Our target is a DUF2529 domain-containing protein from Alteribacter, and the sequence we have may be just one domain of it. The site is a largely helical surface bordered by loops, where hydrophobic side chains lie among polar and charged ones.

Here is the target: MQKIFLTQLQGLVTKMNDTYEGAFEDGARLMAQSIVSGGRIGIYASGDMEGVVSQAIKGVDRLEGVVEISSTLDESFSEMDTVLLFSPSPNEAATCMLADQLRERGVSTVAVYTGEKRDDSPSLEDLADAAIDLGVTRGLIPGDDGRRKGQPRLLVALYAYYTLYFTVEEILEEHR

And here is our starting design, a minibinder of 63 residues: MSAAERERERRIRFLRKQIPILRIGLRRLRRDPSSSDAEERERRIQALIGFLKFLDRELRELE

Predicted starting complex, target first:
């Protein structure tokens, strides 16, 4: 069971990084631009993706100067800043409203989300400056009664965080 | 429109948005020396110039 989970998880993160290589680079360049300009990196996460906020603020590999954002946008955010948005749905109303408010202010946005897209409402794919779909829909392990276990959403989101983190470090190193 | 053409258009839109923001950041950093260490400020100025050169070149190649 653990070996199957690991193999499936590796497949998910590989596919995500290959499919969204350009979006990861764009997102990391937005972040690097803000860091160099003396701007801030904001982070907003909803649902089980809130675990990424703890890594970004308190982890060994944390983003220095990162601030957690609520759904009520701080008036001090401007075009010098970048905000990371983590959501378990591309159409989540609160996150999409925040993304739209950030866009109106010229704040750069990097969205990391997963789940089935609905065409009847605004999507983070269309609202954000860089958009990354984790490709996670359900748990990786079949259960006894057809229920699935091993939902990897937070693990893949943390992997996406590290992809951004390392890409930012590479960009900053290249331009020292 | 092919997948390659959609990616090209996406890159152009992204670059056209970001290049002006970089120029604003550079202007602000040059005009406000009082809030940071002069050596650190100069490093940031040179980094922004490098970012701008990189993005300007990519945009020219795509247009």
């Amino acid at each position: 069971m653990q070996k199957i989970f690991l193999t499936q998880l590796q497949g998910l993160v590989t596919k995500m990084n290959d499919t969204y290589e350009g979006a990861f680079e764009d997102g990391a360049r937005l972040m690097a631009q803000s860091i160099v300009s003396g701007g801030r990196i904001g982070i907003y996460a909803s649902g089980d993706m809130e675990g990424v906020v703890s890594q970004a603020i308190k982890g060994v590999d944390r983003l220095e100067g990162v601030v957690e954002i609520s759904s009520t946008l701080d008036e001090s955010f401007s075009e010098m800043d970048t905000v990371l948005l983590f959501s378990p749905s591309p159409n989540e109303a609160a996150t999409c409203m925040l993304a739209d408010q950030l866009r109106e202010r010229g704040v750069s946005t990097v969205a990391v989300y997963t789940g089935e897209k609905r065409d009847d409402s605004p999507s983070l794919e269309d609202l954000a400056d860089a958009a990354i779909d984790l490709g996670v829909t359900r748990g990786l392990i079949p259960g006894d009664d057809g229920r699935r276990k091993g939902q990897p959403r937070l693990l893949v989101a943390l992997y996406a965080y590290y992809t951004l983190y390392f890409t930012v470090e590479e960009i900053l190193e290249e331009h020292r | 429109m092919s997948a390659a053409e959609r990616e090209r258009e996406r890159r152009i839109r992204f670059l056209r948005k970001q290049i002006p923001i970089l120029r604003i950041g550079l202007r602000r950093l040059r005009r406000d020396p009082s809030s940071s260490d002069a050596e650190e400020r100069e490093r940031r100025i040179q980094a922004l110039i490098g970012f701008l050169k990189f993005l300007d070149r990519e945009l020219r190649e795509l247009e």

Every structure and every effect on binding that follows is computed, and none has been measured.

The binder presents two helices. On the first, R10 and R11 form salt bridges with target D26, F14 rests against target D26 and L30, and K17 pairs with target D129. On the second, R44, A47 and L48 gather around target V36, with F51 alongside. We make each mutant from the best design so far, which I'll call the working design. Substitutions are always in the binder.

We begin with L48H, and predicted binding is much weaker. The leucine sits against target V36, one aliphatic side chain on another. With histidine there, the binder cannot be placed reliably on the target, so we have no new contacts to read. A polar ring is probably a poor partner for valine. We keep the leucine.

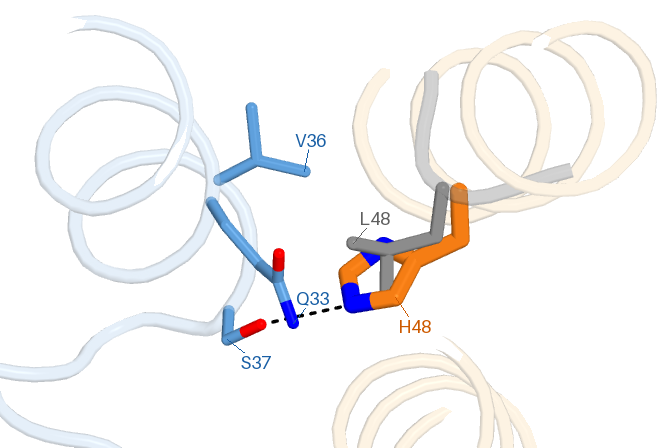
L48H, with the old side chain in gray, the new one in orange, and target Q33, V36 and S37 in blue. Here and below, any dashes link polar atoms that lie close in one sampled model; the discussion ignores those that don't recur across predictions.

Next, F14Y with F54L is predicted to bind far worse, and again no dependable arrangement emerges. Tyrosine adds a hydroxyl to the ring that lay against target D26 and L30, while leucine replaces the second-helix ring that lay against target R29. Either could spoil the fit, and we take neither.

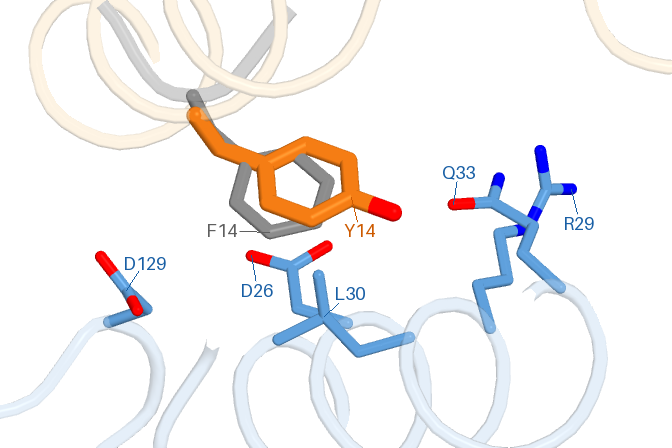
F14Y among target D26, R29, L30, Q33 and D129.

F54G with D56R leaves predicted binding about the same. Glycine gives up the contact with target R29, and position 56 has no lasting partner before or after. Binder R11 also comes near the like charge of target R29. So the ring at 54 seems dispensable in this combination, which casts some suspicion on F14Y in the previous mutant. The working design stays put.

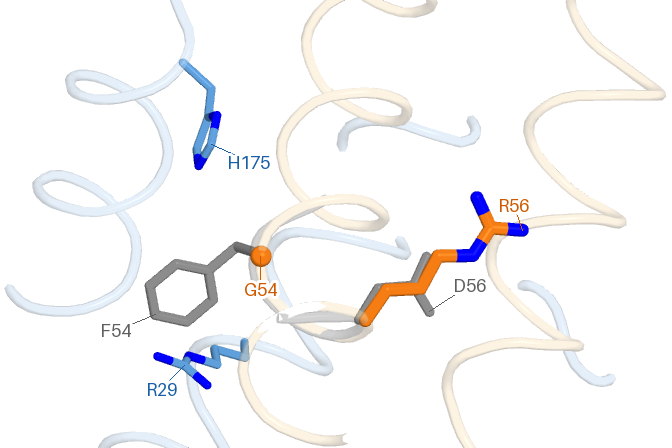
F54G and D56R, with target R29 and H175.

When we combine L29I with F51A, the modelled interface deteriorates sharply, leaving no trustworthy placement. Binder L29, on the first helix, only grazes target V36, but F51 spans target A32, Q33, V36, I171 and H175. Cutting that ring back to a methyl group is the likelier cause. We keep both original residues.

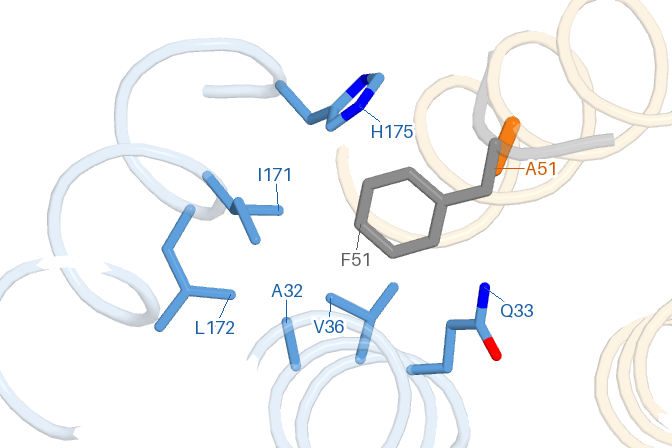
F51A among target A32, Q33, V36, I171, L172 and H175.

With L22N and R23E, both on the first helix, the modelled interface improves greatly. Leucine merely leans on target Q33, whereas asparagine keeps that contact and adds a hydrogen bond. Matching an amide with an amide is an appealing explanation. Position 23 holds no regular contact either way, but its charge reversal could contribute too. We carry both forward.

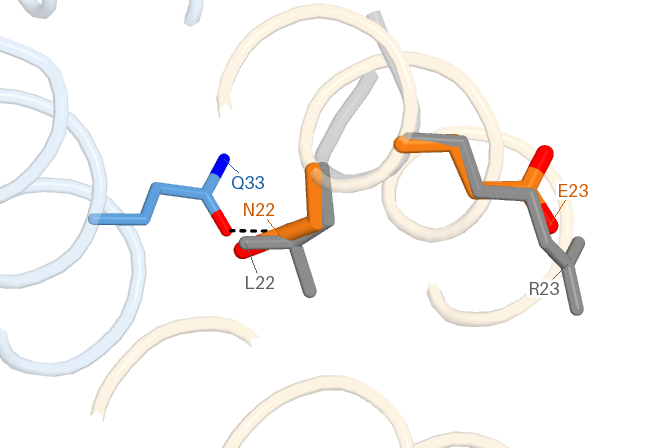
L22N and R23E, with target Q33.

Now take Q18R with N22M, which is expected to hurt badly. Arginine retains the glutamine's contacts with target L30 and Q33 and adds a hydrogen bond to target S108, but methionine loses the asparagine's hydrogen bond to target Q33. The whole binder shifts: its R28 gains a salt bridge with target E79, while its I24 and L48 leave target M80 and V36. The new polar contacts apparently cannot repay those losses, and we drop the pair.

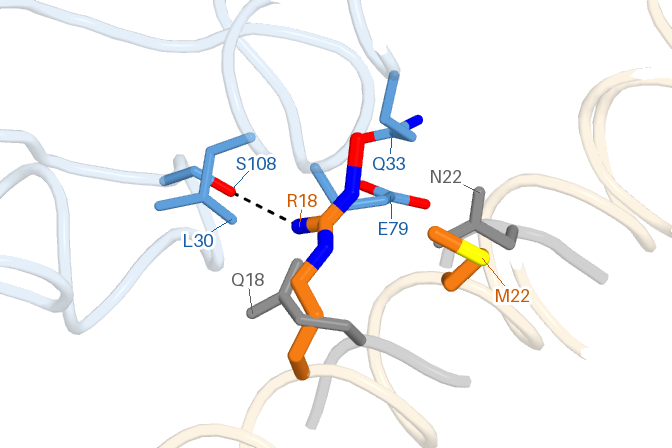
Q18R and N22M, with target L30, Q33, E79 and S108.

R44A on its own is predicted to weaken binding. Arginine lies against target V36, which alanine can hardly reach. We tend to think of arginine as a charge, but here its long hydrocarbon stem probably helps cover a hydrophobic residue. R44 stays.

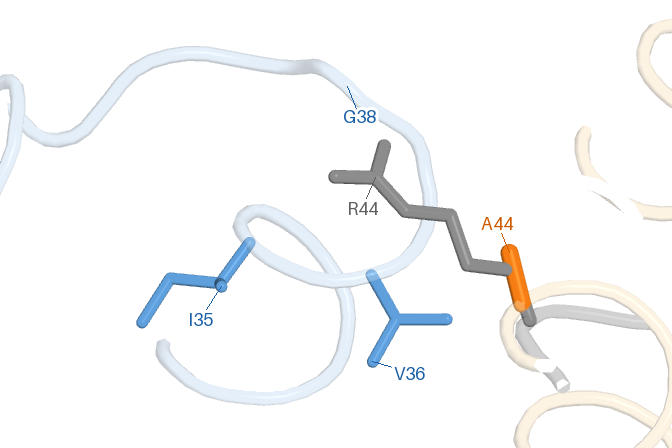
R44A beside target I35, V36 and G38.

For R11M with L48E, predicted binding is far weaker, and the binder finds no convincing seat. Methionine cannot make the arginine's salt bridge with target D26, and glutamate brings a charge to where leucine met target V36. Both polar replacements at 48 have now accompanied large losses, although here position 11 may share the blame. We discard both substitutions.

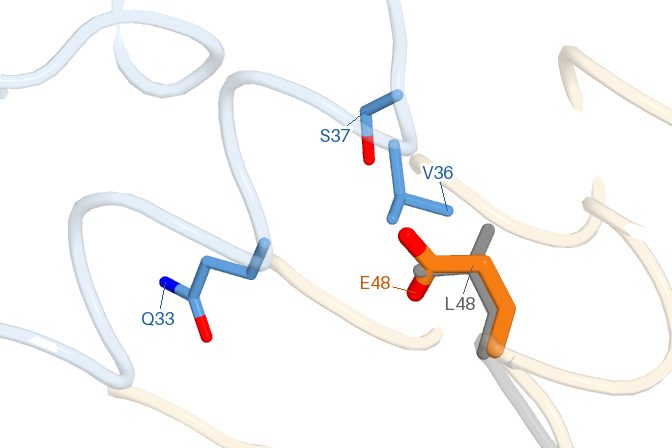
L48E, with the mutant laid onto the earlier design's pose, near target Q33, V36 and S37.

R10K with K17R swaps two basic residues on the first helix, and this mutant is predicted to bind better. Position 10 loses its salt bridge with target D26. Position 17 keeps its bridge with target D129, though it no longer presses against that residue. Arginine's broad guanidinium group may suit the aspartate better, but the contacts don't really explain the gain. This becomes the working design.

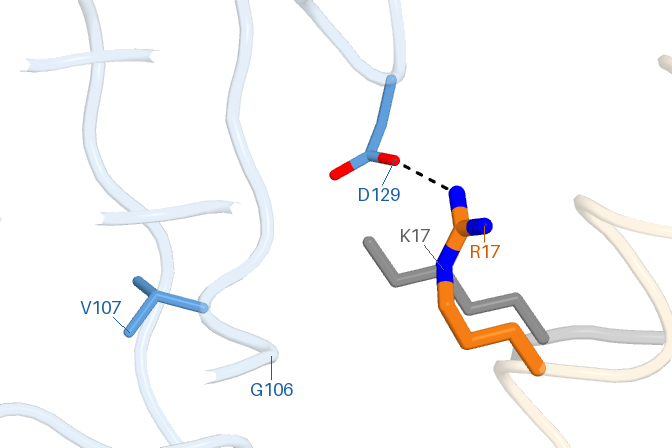
K17R, with target G106, V107 and D129.

F14L with F51I is predicted to weaken binding severely. Leucine keeps only target D129 from the ring's contacts, letting go of D26 and L30. Isoleucine holds target A32 and I171 and picks up R29, but loses Q33, V36 and H175. Binder A47 also leaves target V36, while R44 gains a hydrogen bond to the backbone of target I35. Being hydrophobic seems insufficient at one or both positions, and we retain the broad rings.

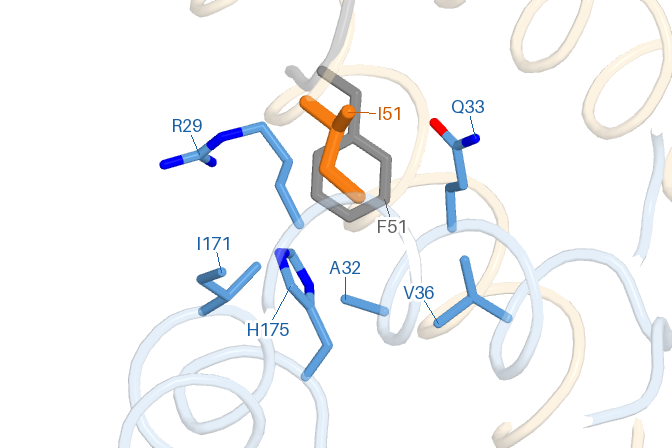
F51I among target R29, A32, Q33, V36, I171 and H175.

On the second helix, Q46H with G50K is expected to hurt. Both original residues just brush target H175. Histidine loses that touch, while lysine settles against H175. So we gain a closer contact and still lose ground, for reasons the contacts leave unclear. Neither substitution is kept.

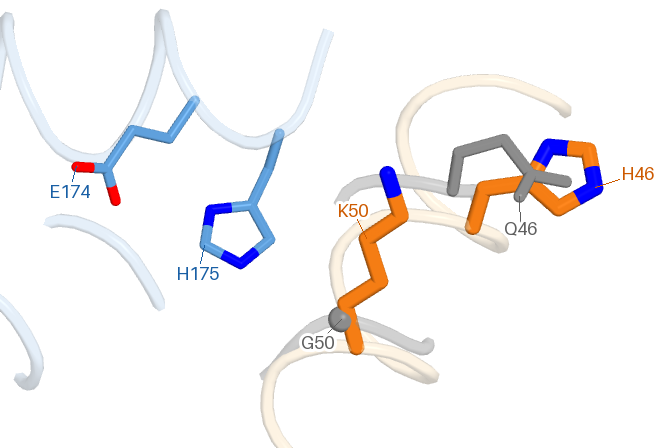
G50K and Q46H, with target E174 and H175.

Further along that helix, L55W is predicted to strengthen binding. Leucine has no consistent partner on the target. The larger tryptophan reaches target R29 and Q33 and hydrogen-bonds to Q33, so its flat face and ring NH both seem useful. Nearby, binder Q18 trades its contact with target L30 for a hydrogen bond to Q33, and binder F51 gains target R29. With a single substitution we can assign the credit, and W55 joins the working design.

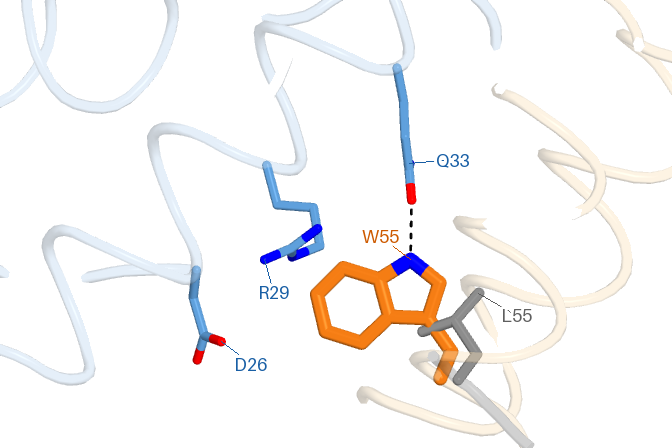
L55W, with target D26, R29 and Q33.

F14D with R17T gives much weaker predicted binding, with no reliable complex to inspect. Aspartate puts a negative charge where the ring lay among target D26, L30 and D129, inviting repulsion from both acids. Threonine replaces an arginine that by now bridges to target D129 and hydrogen-bonds to the backbone of target G106 and V107. Either loss could be serious, and we leave both substitutions behind.

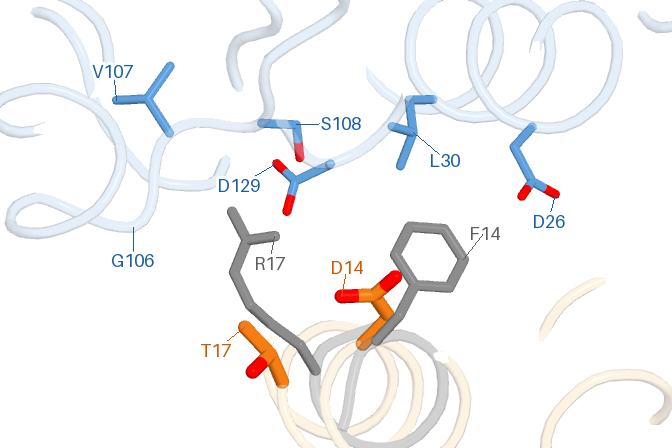
R17T and F14D, with the mutant laid onto the earlier design's pose, among target D26, L30, G106, V107, S108 and D129.

K53R with F54G is predicted to bind worse. Position 53 stays out of contact, and glycine again gives up target R29. This time binder F51 loses R29 too, and binder R17 and Q18 lose hydrogen bonds to target G106 and Q33, despite gaining packing elsewhere. Remember that F54G made little difference earlier, alongside another substitution. Its cost may depend on its neighbours, now including W55. We hold on to K53 and F54.

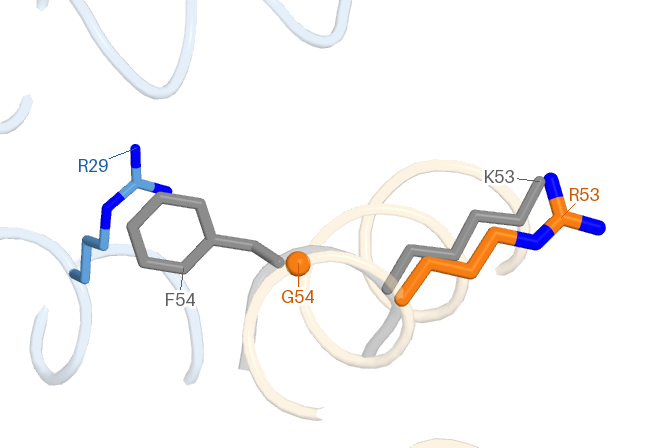
F54G and K53R, with target R29.

With N22Q and G50Y, predicted binding is essentially unchanged. Glutamine preserves both the packing and the hydrogen bond with target Q33, consistent with either amide serving there. Tyrosine lies against target H175, but contacts along the first helix reshuffle, and binder F14 loses target L30. Gains and losses may cancel, and we don't adopt the pair.

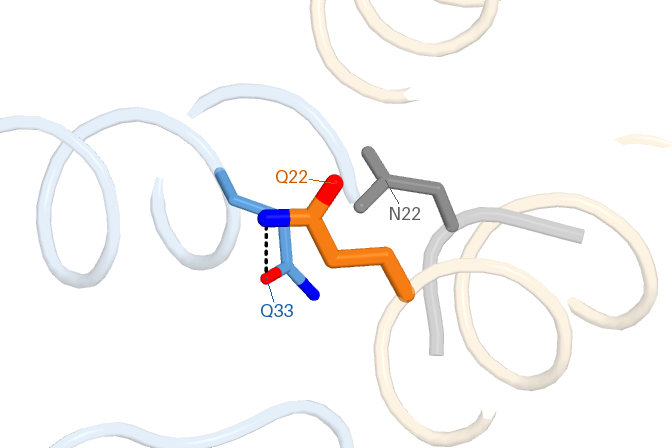
N22Q beside target Q33.

Next come R43K and F54D, and the modelled interface deteriorates. Arginine at 43 rests on target R176, whereas lysine only skims target H175. Aspartate turns the ring's packing against target R29 into a salt bridge, which sounds attractive. Yet binder F51 loses R29, and the hydrogen bonds to target G106 and Q33 from binder R17 and Q18 go again. A charge pair evidently guarantees nothing, and we move on without either substitution.

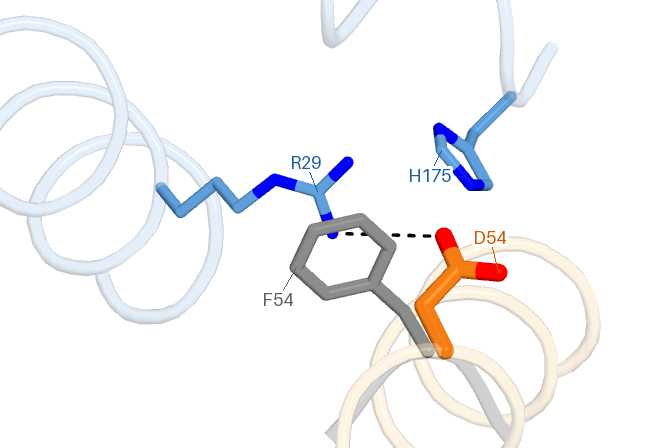
F54D, with target R29 and H175.

For I24M with R43F, predicted binding is stronger. On the first helix, methionine keeps the isoleucine's contact with target M80 and extends to E79. On the second, phenylalanine retains target R176 and adds V36, L172 and H175, a partly hydrophobic patch that should suit a ring. Binder E40 gains a salt bridge with target R176, perhaps helped by the removal of a neighbouring positive charge. These gains seem to outweigh binder R17 losing target G106 and F51 losing target V36. We carry both substitutions forward, without knowing their separate shares.

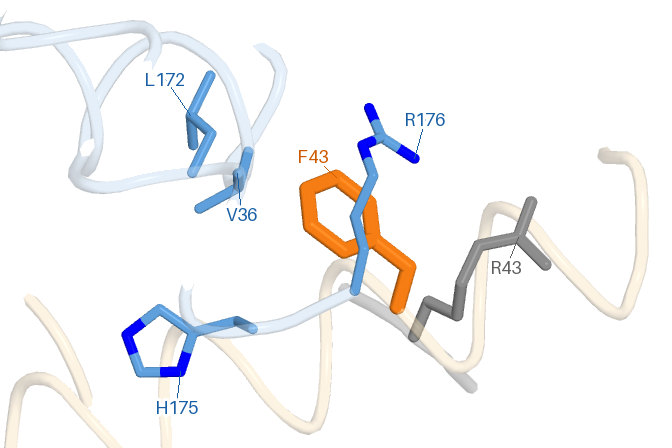
R43F among target V36, L172, H175 and R176.

K10I with A47G is expected to hurt a great deal. Lysine has only a glancing contact with target E125 and D126, and isoleucine has none that lasts. Alanine fits against target V36 and H175, which glycine scarcely meets. Binder F43 also leaves V36 and the E40 salt bridge disappears, although F51 regains V36. I suspect the missing methyl group, together with glycine's tendency to loosen a helix. We keep K10 and A47.

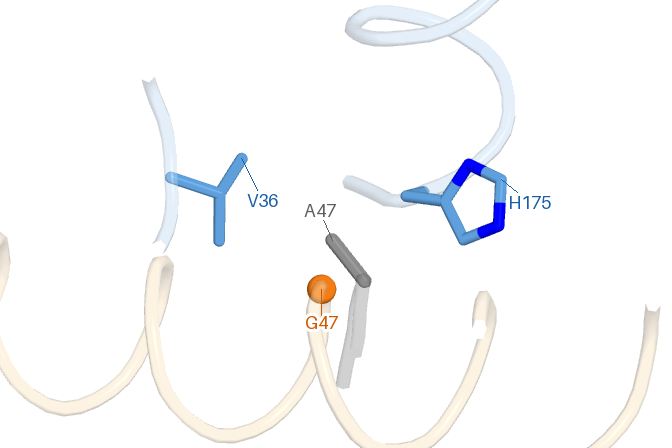
A47G beside target V36 and H175.

R11L with R17K is predicted to bind worse. Leucine forfeits the salt bridge with target D26. Lysine still pairs with target D129, but exchanges the arginine's hydrogen bond to target S108 for packing against G106. That fits the earlier hint that arginine suits position 17, though neither mutant isolates it. We decline both.

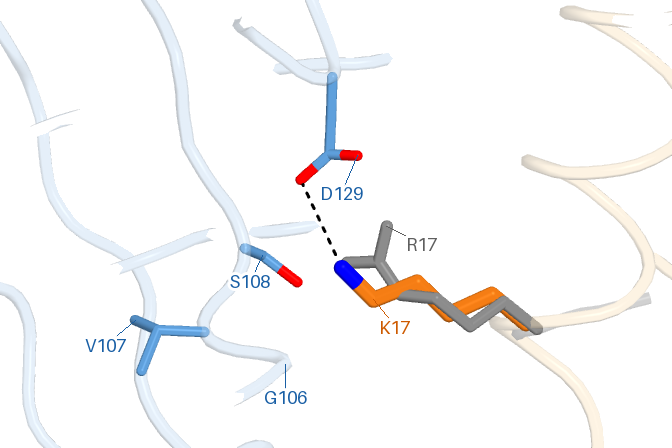
R17K, with target G106, V107, S108 and D129.

So the best design overall carries R10K, K17R, L22N, R23E, I24M, R43F and L55W. It is predicted to bind far better than the start, and its interface is modelled with confidence.

Here is its sequence: MSAAEREREKRIRFLRRQIPINEMGLRRLRRDPSSSDAEEREFRIQALIGFLKFWDRELRELE

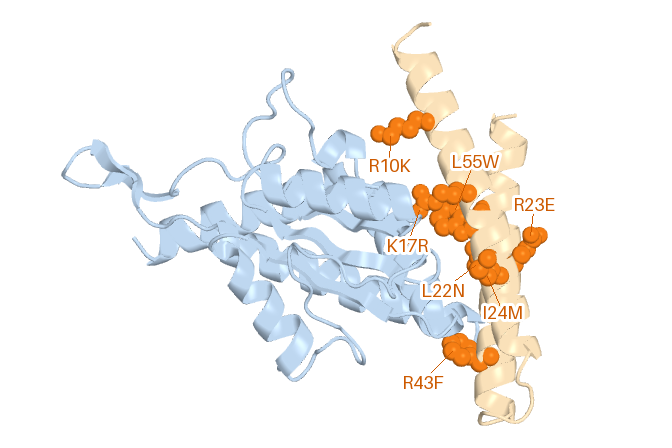
The whole final complex, with the target in pale blue, the binder in pale orange, and side chains that differ from the start as orange spheres.

What, then, does this target want? On the binder's second helix, the predictions favor close nonpolar cover for target V36, supplied by F43, the stem of R44, A47 and L48. They favor aromatic rings at 43 and 51, reaching toward target I171, L172 and H175, and tryptophan at 55 against target R29 and Q33. The ring at 54 seems to matter in some settings more than others.

On the first helix, they favor phenylalanine at 14, arginines at 11 and 17 facing target D26 and D129, and amides at 18 and 22 that hydrogen-bond to target Q33, with methionine at 24 along the target's E79 and M80 loop. Many of these preferences come from paired substitutions, so treat them as inferences.

The predictions argue against polar residues at 48, an acid at 14, smaller side chains in place of the rings at 14 and 51, and trimming 44 or 47. They favor a new hydrogen bond or salt bridge when the packing around it largely survives.